The target was a lipoxygenase domain-containing protein from fabids, and the sequence used may represent only one domain of it. The site was a largely nonpolar surface formed by strands, short helices and their connecting loops. The starting design was a 75-residue minibinder with three helices.

Target sequence: MSDCDQFSCFRDEEFSRQTLAGLNPYSIELVTEWPLKSKLDPEIYGPPESLITTELVEKEIKGCMTVNEALEGKRIFILDYHDLYMPFVNKVREIEGTTLYGSRTLFFLTEDGTLRPVAIELTRPPVGDKPQWKQAFTPTWAVEAR

Starting design: SEEEEIEEIVQLLFQIAEKLAELWERARERNGGNLEAVERDFLRDTRQPLEDFMKALENGIDFVEALRQLLEALQ

Initially, binder helix 1 lay along target Tyr101, Phe107, Ile120 and Phe137, helix 2 met target Ile28, Tyr81 and Tyr85, and the start of helix 3 covered target Thr99 to Tyr101. All structures and outcomes were computed predictions, and none was tested experimentally. Each candidate was made by substitutions in the running best, at first the starting design, and was compared with it.

## Candidate 1

The modeled complex suggested that p.Ile9Phe, p.Leu43Trp and p.Glu58Arg greatly loosened binding. In helix 1, binder Phe9 kept isoleucine's contacts with target Tyr101 and Leu122. In helix 2, Trp43 reached target Tyr26, while Arg58 found no steady partner. The binder shifted on the target, possibly to accommodate the larger rings.

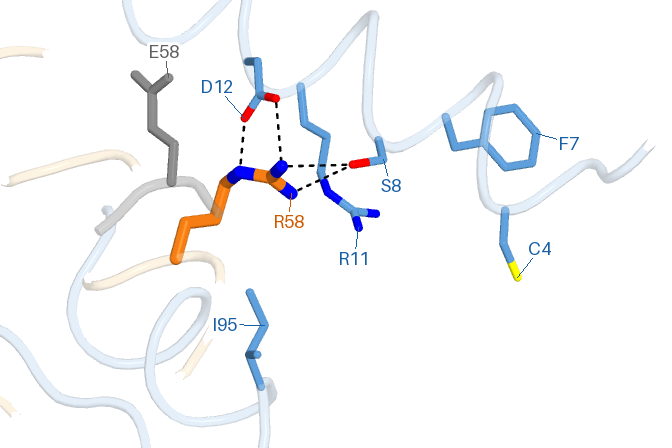
p.Glu58Arg with target Phe7, Arg11 and Asp12; in all close-ups the old side chain is gray, the new one orange and target residues blue. Only one of the repeated predictions is pictured each time, with dashes for its possible hydrogen bonds; a bond that most other predictions lack is treated as absent in the text.

## Candidate 2

The substitutions p.Glu5Ser, p.Phe14Met and p.Asp62Thr were predicted to be strongly affinity-reducing. Binder Ser5 lost glutamate's hydrogen bond to target Thr99, and Thr62, in the loop before helix 3, lost aspartate's bond to that residue's backbone. Binder Met14 gave up target Phe137 and Ala142. Losing both polar anchors on the same target loop may have been costly.

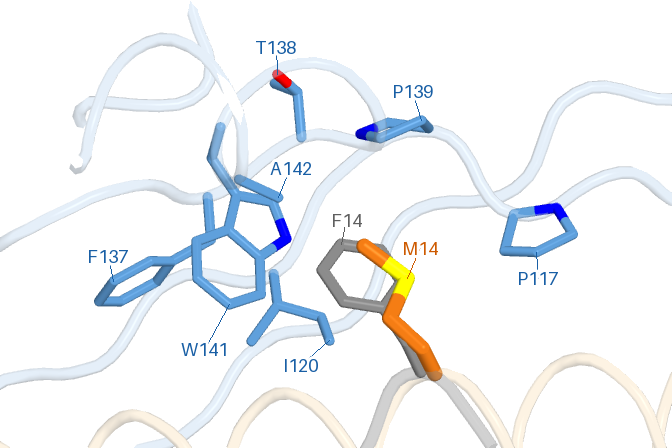
p.Phe14Met with target Ile120, Phe137, Pro139 and Ala142.

## Candidate 3

For p.Ala21Leu with p.Glu51Ile, the computed effect on binding was highly unfavorable. Binder Leu21 (helix 1) and Ile51 (helix 2) turned marginal contacts into packing against target Leu115 and Tyr26, respectively. However, binder Trp24 lost target Leu109, so extra bulk at position 21 may have disturbed the tryptophan a turn away.

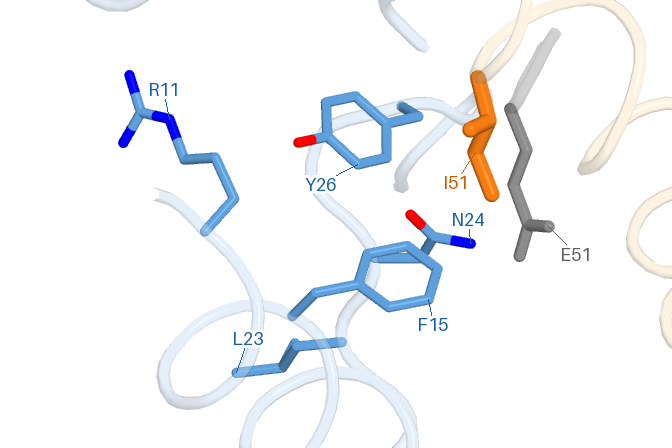
p.Glu51Ile with target Leu23, Asn24 and Tyr26.

## Candidate 4

Modeling indicated that p.Glu2Tyr, p.Leu50Tyr and p.Lys55Glu loosened binding considerably. Binder Tyr2 hydrogen-bonded to target Arg93 but, being uncharged, could not preserve glutamate's salt bridges to target Arg93 and Arg124. In helix 2, binder position 50 exchanged target Ser27 for Tyr81, and position 55 remained unengaged. Lost charge pairing or the added bulk could have been responsible.

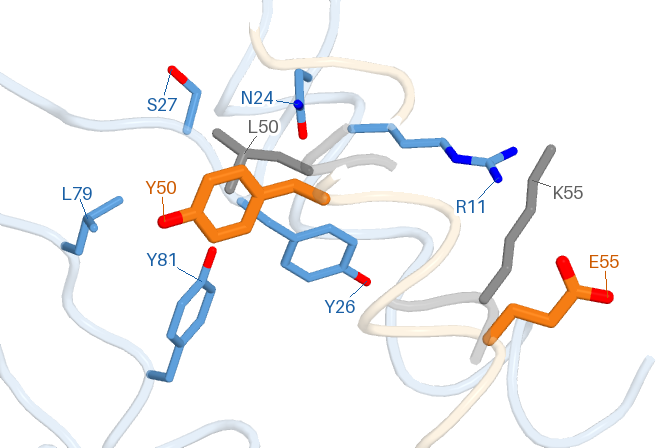
p.Leu50Tyr and p.Lys55Glu with target Tyr26, Ser27 and Tyr81.

## Candidate 5

The pair p.Ile6Lys and p.Leu13Ile was predicted to be sharply affinity-reducing. Both helix 1 positions kept their partners, target Trp133 and Phe137 for Lys6 and target Ile120 for Ile13, so the contacts did not explain the result. Partly burying a charged lysine near target Arg124 was one possible cost.

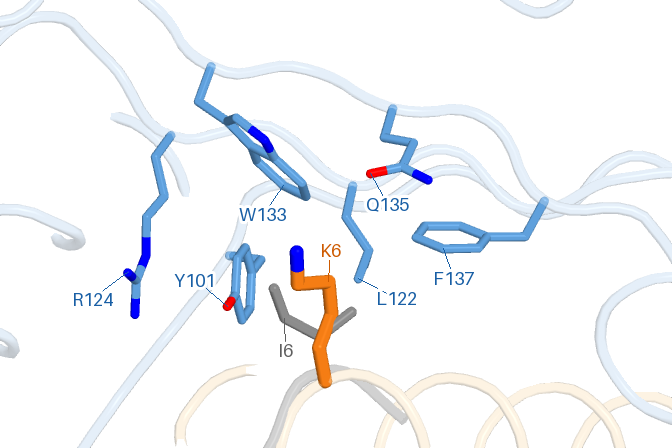
p.Ile6Lys with target Arg124, Trp133 and Phe137.

## Candidate 6

For p.Glu7Lys, p.Leu13Glu and p.Leu43Lys, the predicted effect on binding was roughly neutral. Binder Lys7 retained target Trp141 and reached the backbone of target Ala145. Binder Glu13 stayed against target Ile120 while hydrogen-bonding to Ser103, and binder Lys43 formed a salt bridge with target Glu29. Desolvation may have offset these new polar interactions, and the running best was unchanged.

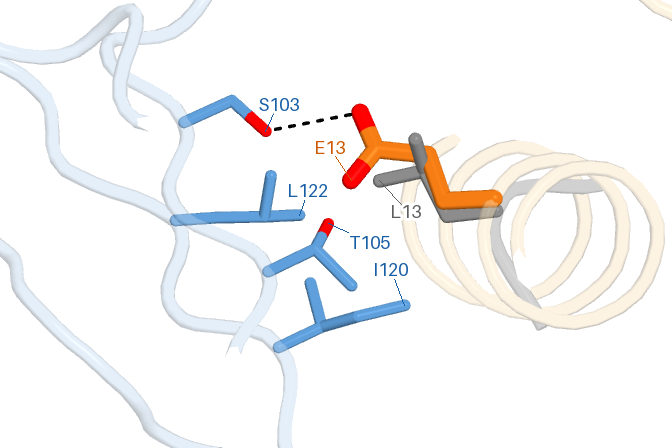
p.Leu13Glu with target Ser103 and Ile120.

## Candidate 7

The modeled complex suggested that p.Glu5Asp and p.Glu39Gln loosened binding. Binder Asp5 kept the negative charge but lost all steady contact with target Thr99. In helix 2, Gln39 lost only a glancing contact with target Phe77. As with serine earlier, the side chain at position 5 was probably too short.

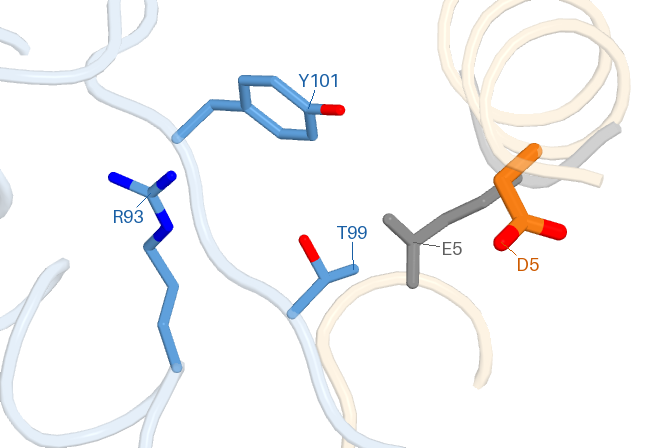
p.Glu5Asp with target Arg93, Thr99 and Tyr101.

## Candidate 8

Together, p.Phe14Ile, p.Thr46Asn and p.Glu51Pro were predicted to be severely affinity-reducing. Binder Phe14 had been seated against target Ile120, Phe137, Thr138, Pro139 and Ala142, a patch that the shorter, branched isoleucine hardly reached. Binder Asn46 and Pro51 made no steady contacts, and the proline may also have distorted helix 2.

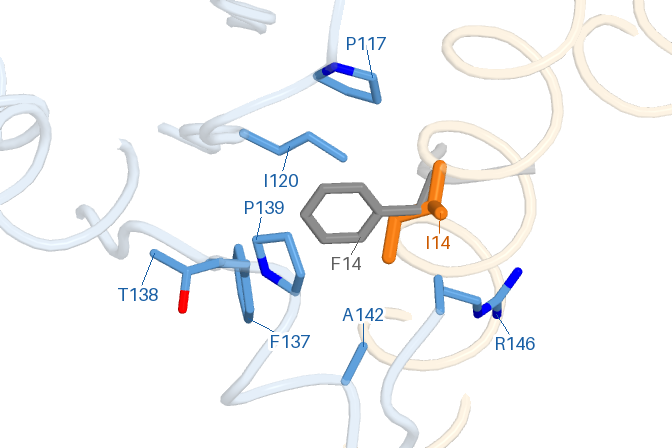
p.Phe14Ile with target Ile120, Phe137 and Pro139.

## Candidate 9

The computed effect of p.Phe42Leu with p.Val64Asp on binding was essentially neutral. In helix 2, binder Leu42 preserved the contact with target Ile28, suggesting that an aromatic ring was unnecessary there. In helix 3, Asp64 gave up only a marginal contact with target Thr99. Neither substitution was retained.

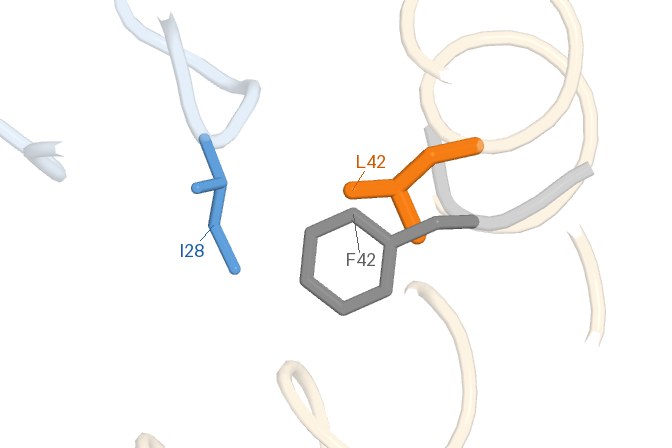
p.Phe42Leu with target Ile28.

## Candidate 10

Modeling indicated that p.Leu13Glu and p.Glu39Tyr tightened binding. Binder Glu13 again added a hydrogen bond to target Ser103 while keeping Ile120. Where glutamate had only grazed target Phe77, binder Tyr39 lay against it and hydrogen-bonded to the backbone of target Ile28. Binder Leu20 and Leu35 also gained nonpolar contacts, with target Ile28 and Leu109, respectively. Tyrosine's ring and hydroxyl plausibly suited this mixed surface, although its contribution was not isolated. Both substitutions were carried forward in the new running best.

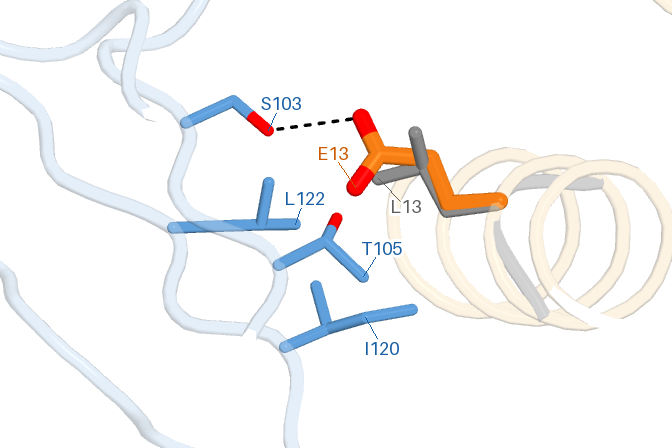
p.Leu13Glu with target Ser103, Thr105 and Ile120.

## Candidate 11

The pair p.Leu20Val and p.Arg28Tyr was predicted to be affinity-reducing. In helix 1, binder Val20 kept target Ile28 and added Phe107. Binder Tyr28 still touched target Gly113 but lost arginine's hydrogen bonds to Thr114 and the backbone of Asp112 and Gly113. This target loop probably preferred a flexible, positively charged donor.

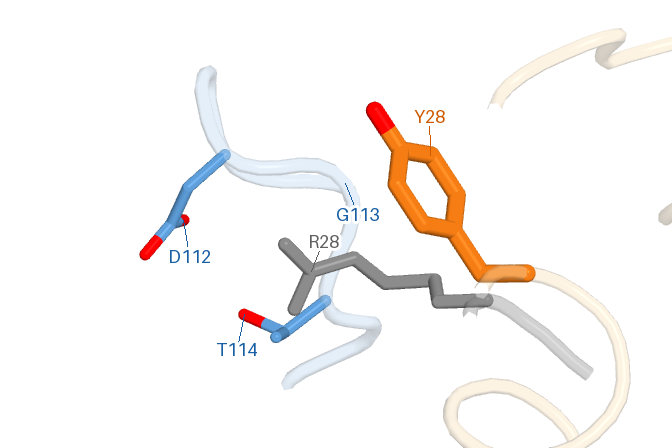
p.Arg28Tyr with target Asp112, Gly113 and Thr114.

## Candidate 12

For p.Leu43Phe with p.Phe63Ile, the predicted effect on binding was very unfavorable. Binder Phe43 gained packing against target Leu20, Asn24 and Ser27. In helix 3, Ile63 retained target Thr99 and Leu100 but lost Tyr101, and binder Glu5 lost its hydrogen bond to target Thr99. The Phe63 ring may have helped organize this corner of the interface.

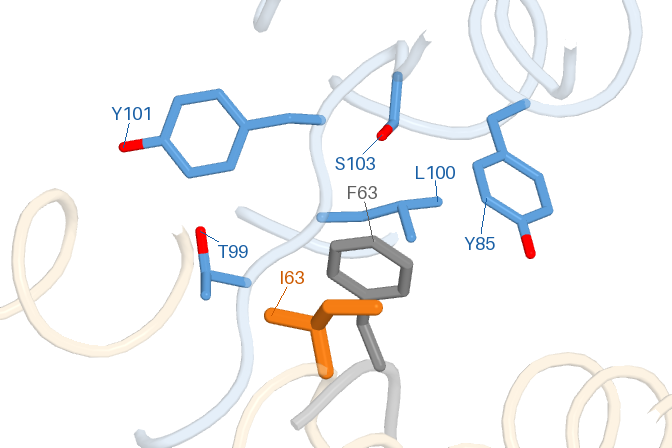
p.Phe63Ile with target Thr99, Leu100 and Tyr101.

## Candidate 13

The modeled complex suggested that p.Glu13Asp, p.Ala17Asn and p.Thr46Val loosened binding. Binder Asp13 kept target Ile120 but no longer bonded to Ser103, and position 46 remained unengaged. In helix 1, Asn17 inherited alanine's contacts with target Phe107 and Pro117. Polar groups left without partners against these nonpolar residues were a plausible penalty.

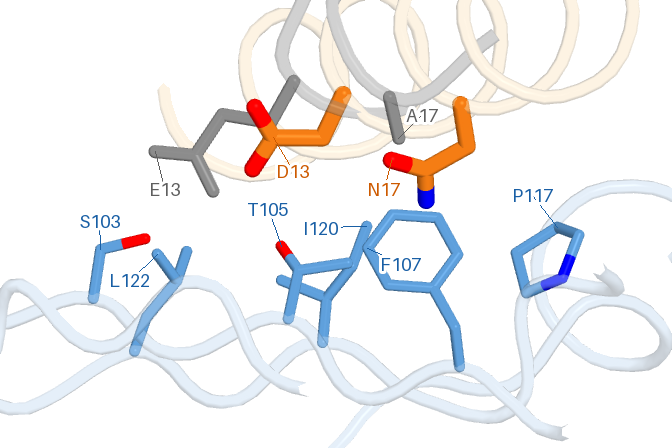
p.Ala17Asn and p.Glu13Asp with target Ser103, Phe107, Pro117 and Ile120.

## Candidate 14

The set p.Ile6Met, p.Ala17Tyr and p.Arg47Thr was predicted to be strongly affinity-reducing. Binder Met6 exchanged target Trp133 for Tyr101, and binder Thr47 hydrogen-bonded to target Asn24. Binder Tyr17 extended to target Leu79, Thr105 and Ile120, yet binder Tyr39 lost target Phe77 and binder Glu5 lost its bond to target Thr99. The large ring at position 17 may have wedged the surfaces apart.

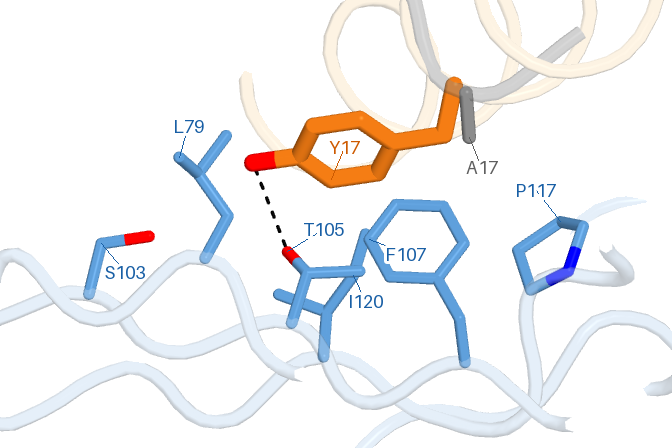
p.Ala17Tyr with target Leu79, Thr105, Phe107 and Ile120.

## Candidate 15

For p.Glu13Ile, p.Arg28Lys and p.Leu35Asn, the computed effect on binding was approximately neutral. Binder Ile13 kept target Ile120 without the Ser103 hydrogen bond, which therefore seemed dispensable. Unlike tyrosine, binder Lys28 preserved the positive charge and a bond to the backbone of target Asp112. In helix 2, Asn35 largely withdrew from target Leu109. The running best stood.

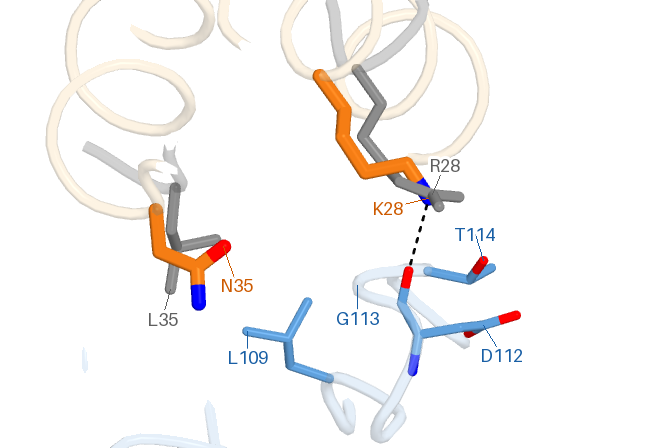
p.Arg28Lys and p.Leu35Asn with target Leu109, Asp112 and Gly113.

## Candidate 16

Modeling indicated that p.Phe14Met and p.Glu51Leu left binding about the same. Binder Met14 lost target Phe137 but held Ile120, Thr138 and Pro139, while binder Leu51 made no steady contact. Methionine's apparent tolerance here pointed to the changes at positions 5 and 62 as likelier causes of the loss in candidate 2. The pair was not retained.

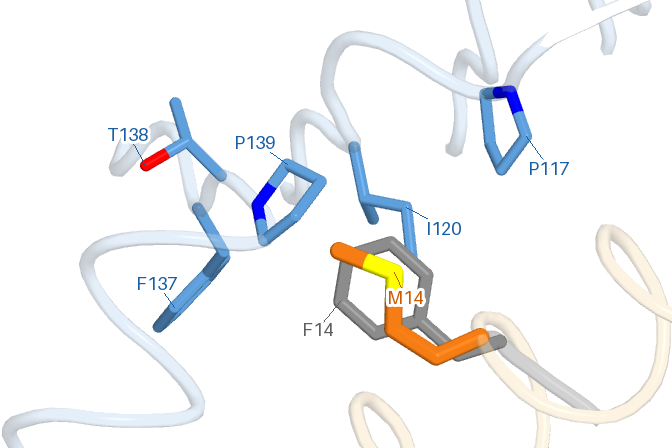
p.Phe14Met with target Ile120, Phe137, Thr138 and Pro139.

## Candidate 17

Combined, p.Ala21Val, p.Phe42Tyr and p.Leu50Tyr were predicted to be heavily affinity-reducing. Binder Val21 gained target Phe107 and Leu115, Tyr42 nearly lost target Ile28, and Tyr50 exchanged target Leu79 for Tyr26. The binder shifted, and its Trp24 again lost target Leu109. Enlargement at positions 21 and 50 had each accompanied an earlier loss, consistent with crowding.

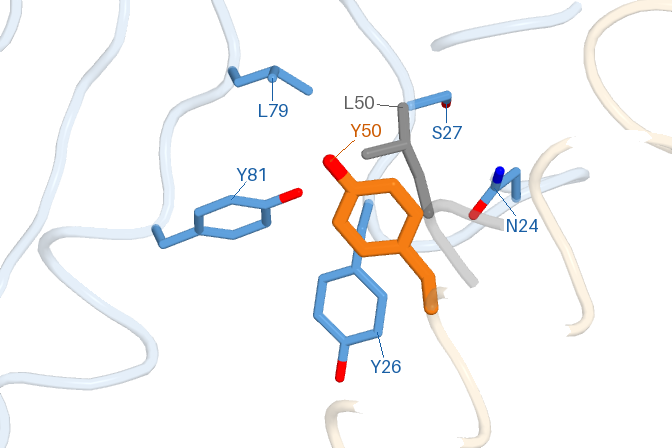
p.Leu50Tyr with target Tyr26, Leu79 and Tyr81.

## Candidate 18

For p.Glu18Tyr, p.Phe53Tyr and p.Glu58Phe, the predicted effect on binding was favorable. In helix 1, Tyr18 rested against target Pro117, which glutamate had only brushed. In helix 2, Tyr53 traded packing against target Tyr81 for a hydrogen bond to Tyr85, and binder Phe58 settled against target Leu84, Tyr85 and Phe88. Covering nonpolar surface with rings in place of carboxylates probably helped, though individual effects could not be separated. All three substitutions entered the new running best.

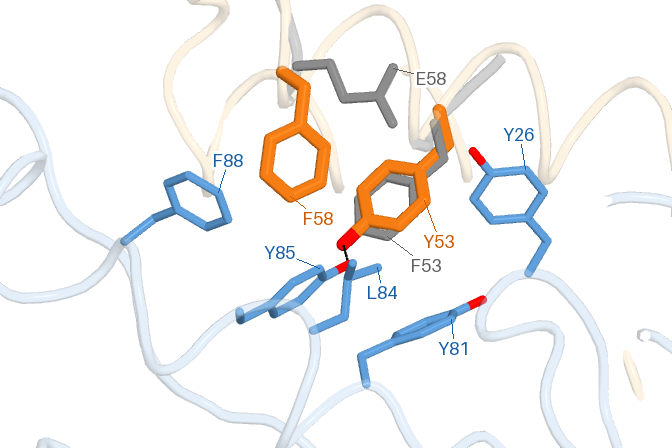
p.Glu58Phe and p.Phe53Tyr with target Tyr81, Leu84, Tyr85 and Phe88.

## Candidate 19

The modeled complex suggested that p.Ala17Ile and p.Leu35Glu greatly loosened binding. Binder Ile17 added target Thr105 and Ile120 to alanine's partners, while binder Glu35 mostly lost target Leu109. Binder Met54 and Phe63 also lost target Leu84 and Tyr85, respectively. Since asparagine had been tolerated at position 35, crowding at position 17 seemed likely, although the new charge may have contributed.

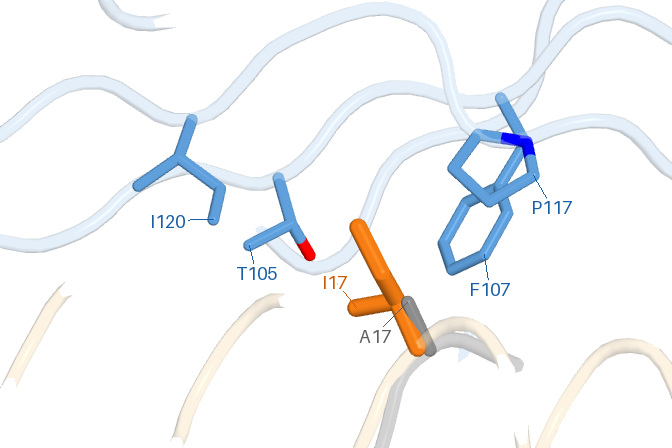
p.Ala17Ile with target Thr105, Phe107, Pro117 and Ile120.

## Final design

The best design overall was candidate 18, carrying p.Leu13Glu, p.Glu18Tyr, p.Glu39Tyr, p.Phe53Tyr and p.Glu58Phe. It was predicted to bind far better than the starting design, and its interface was modeled with confidence.

Final sequence: SEEEEIEEIVQLEFQIAYKLAELWERARERNGGNLEAVYRDFLRDTRQPLEDYMKALFNGIDFVEALRQLLEALQ

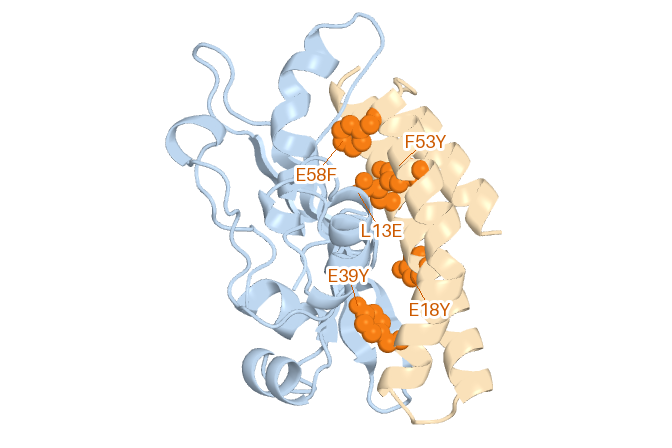
The whole final complex, with the target in pale blue, the binder in pale orange and side chains that differ from the start as orange spheres.

## What the predictions favored

Because substitutions were always combined, these preferences were inferences. Along binder helix 1, the predictions favored nonpolar side chains at positions 6, 9 and 10 against target Tyr101, Leu122, Trp133 and Phe137, and phenylalanine or methionine at 14 against target Ile120 and Pro139. Binder Trp24 covered target Leu109 and Leu115. Alanine was preferred at 17 and 21, where every larger replacement accompanied a predicted loss despite often adding contacts.

The predicted gains came with aromatic residues at binder positions 18, 39, 53 and 58, facing target Pro117, Phe77 and the patch from Leu84 to Phe88. The tyrosines at 39 and 53 also supplied hydrogen bonds. Binder Met54, Leu57 and Phe63 completed the packing around target Tyr85.

Among the binder's polar contacts, the predictions favored keeping Glu2 near target Arg124, Glu5 and Asp62 at target Thr99, and arginine or lysine at 28 beside target Asp112. Binder position 13 accepted glutamate or a nonpolar residue. The predictions weighed against shorter side chains at 5, lysine at 6, isoleucine at 14 or 63, large rings at 43 or 50, and proline within helix 2.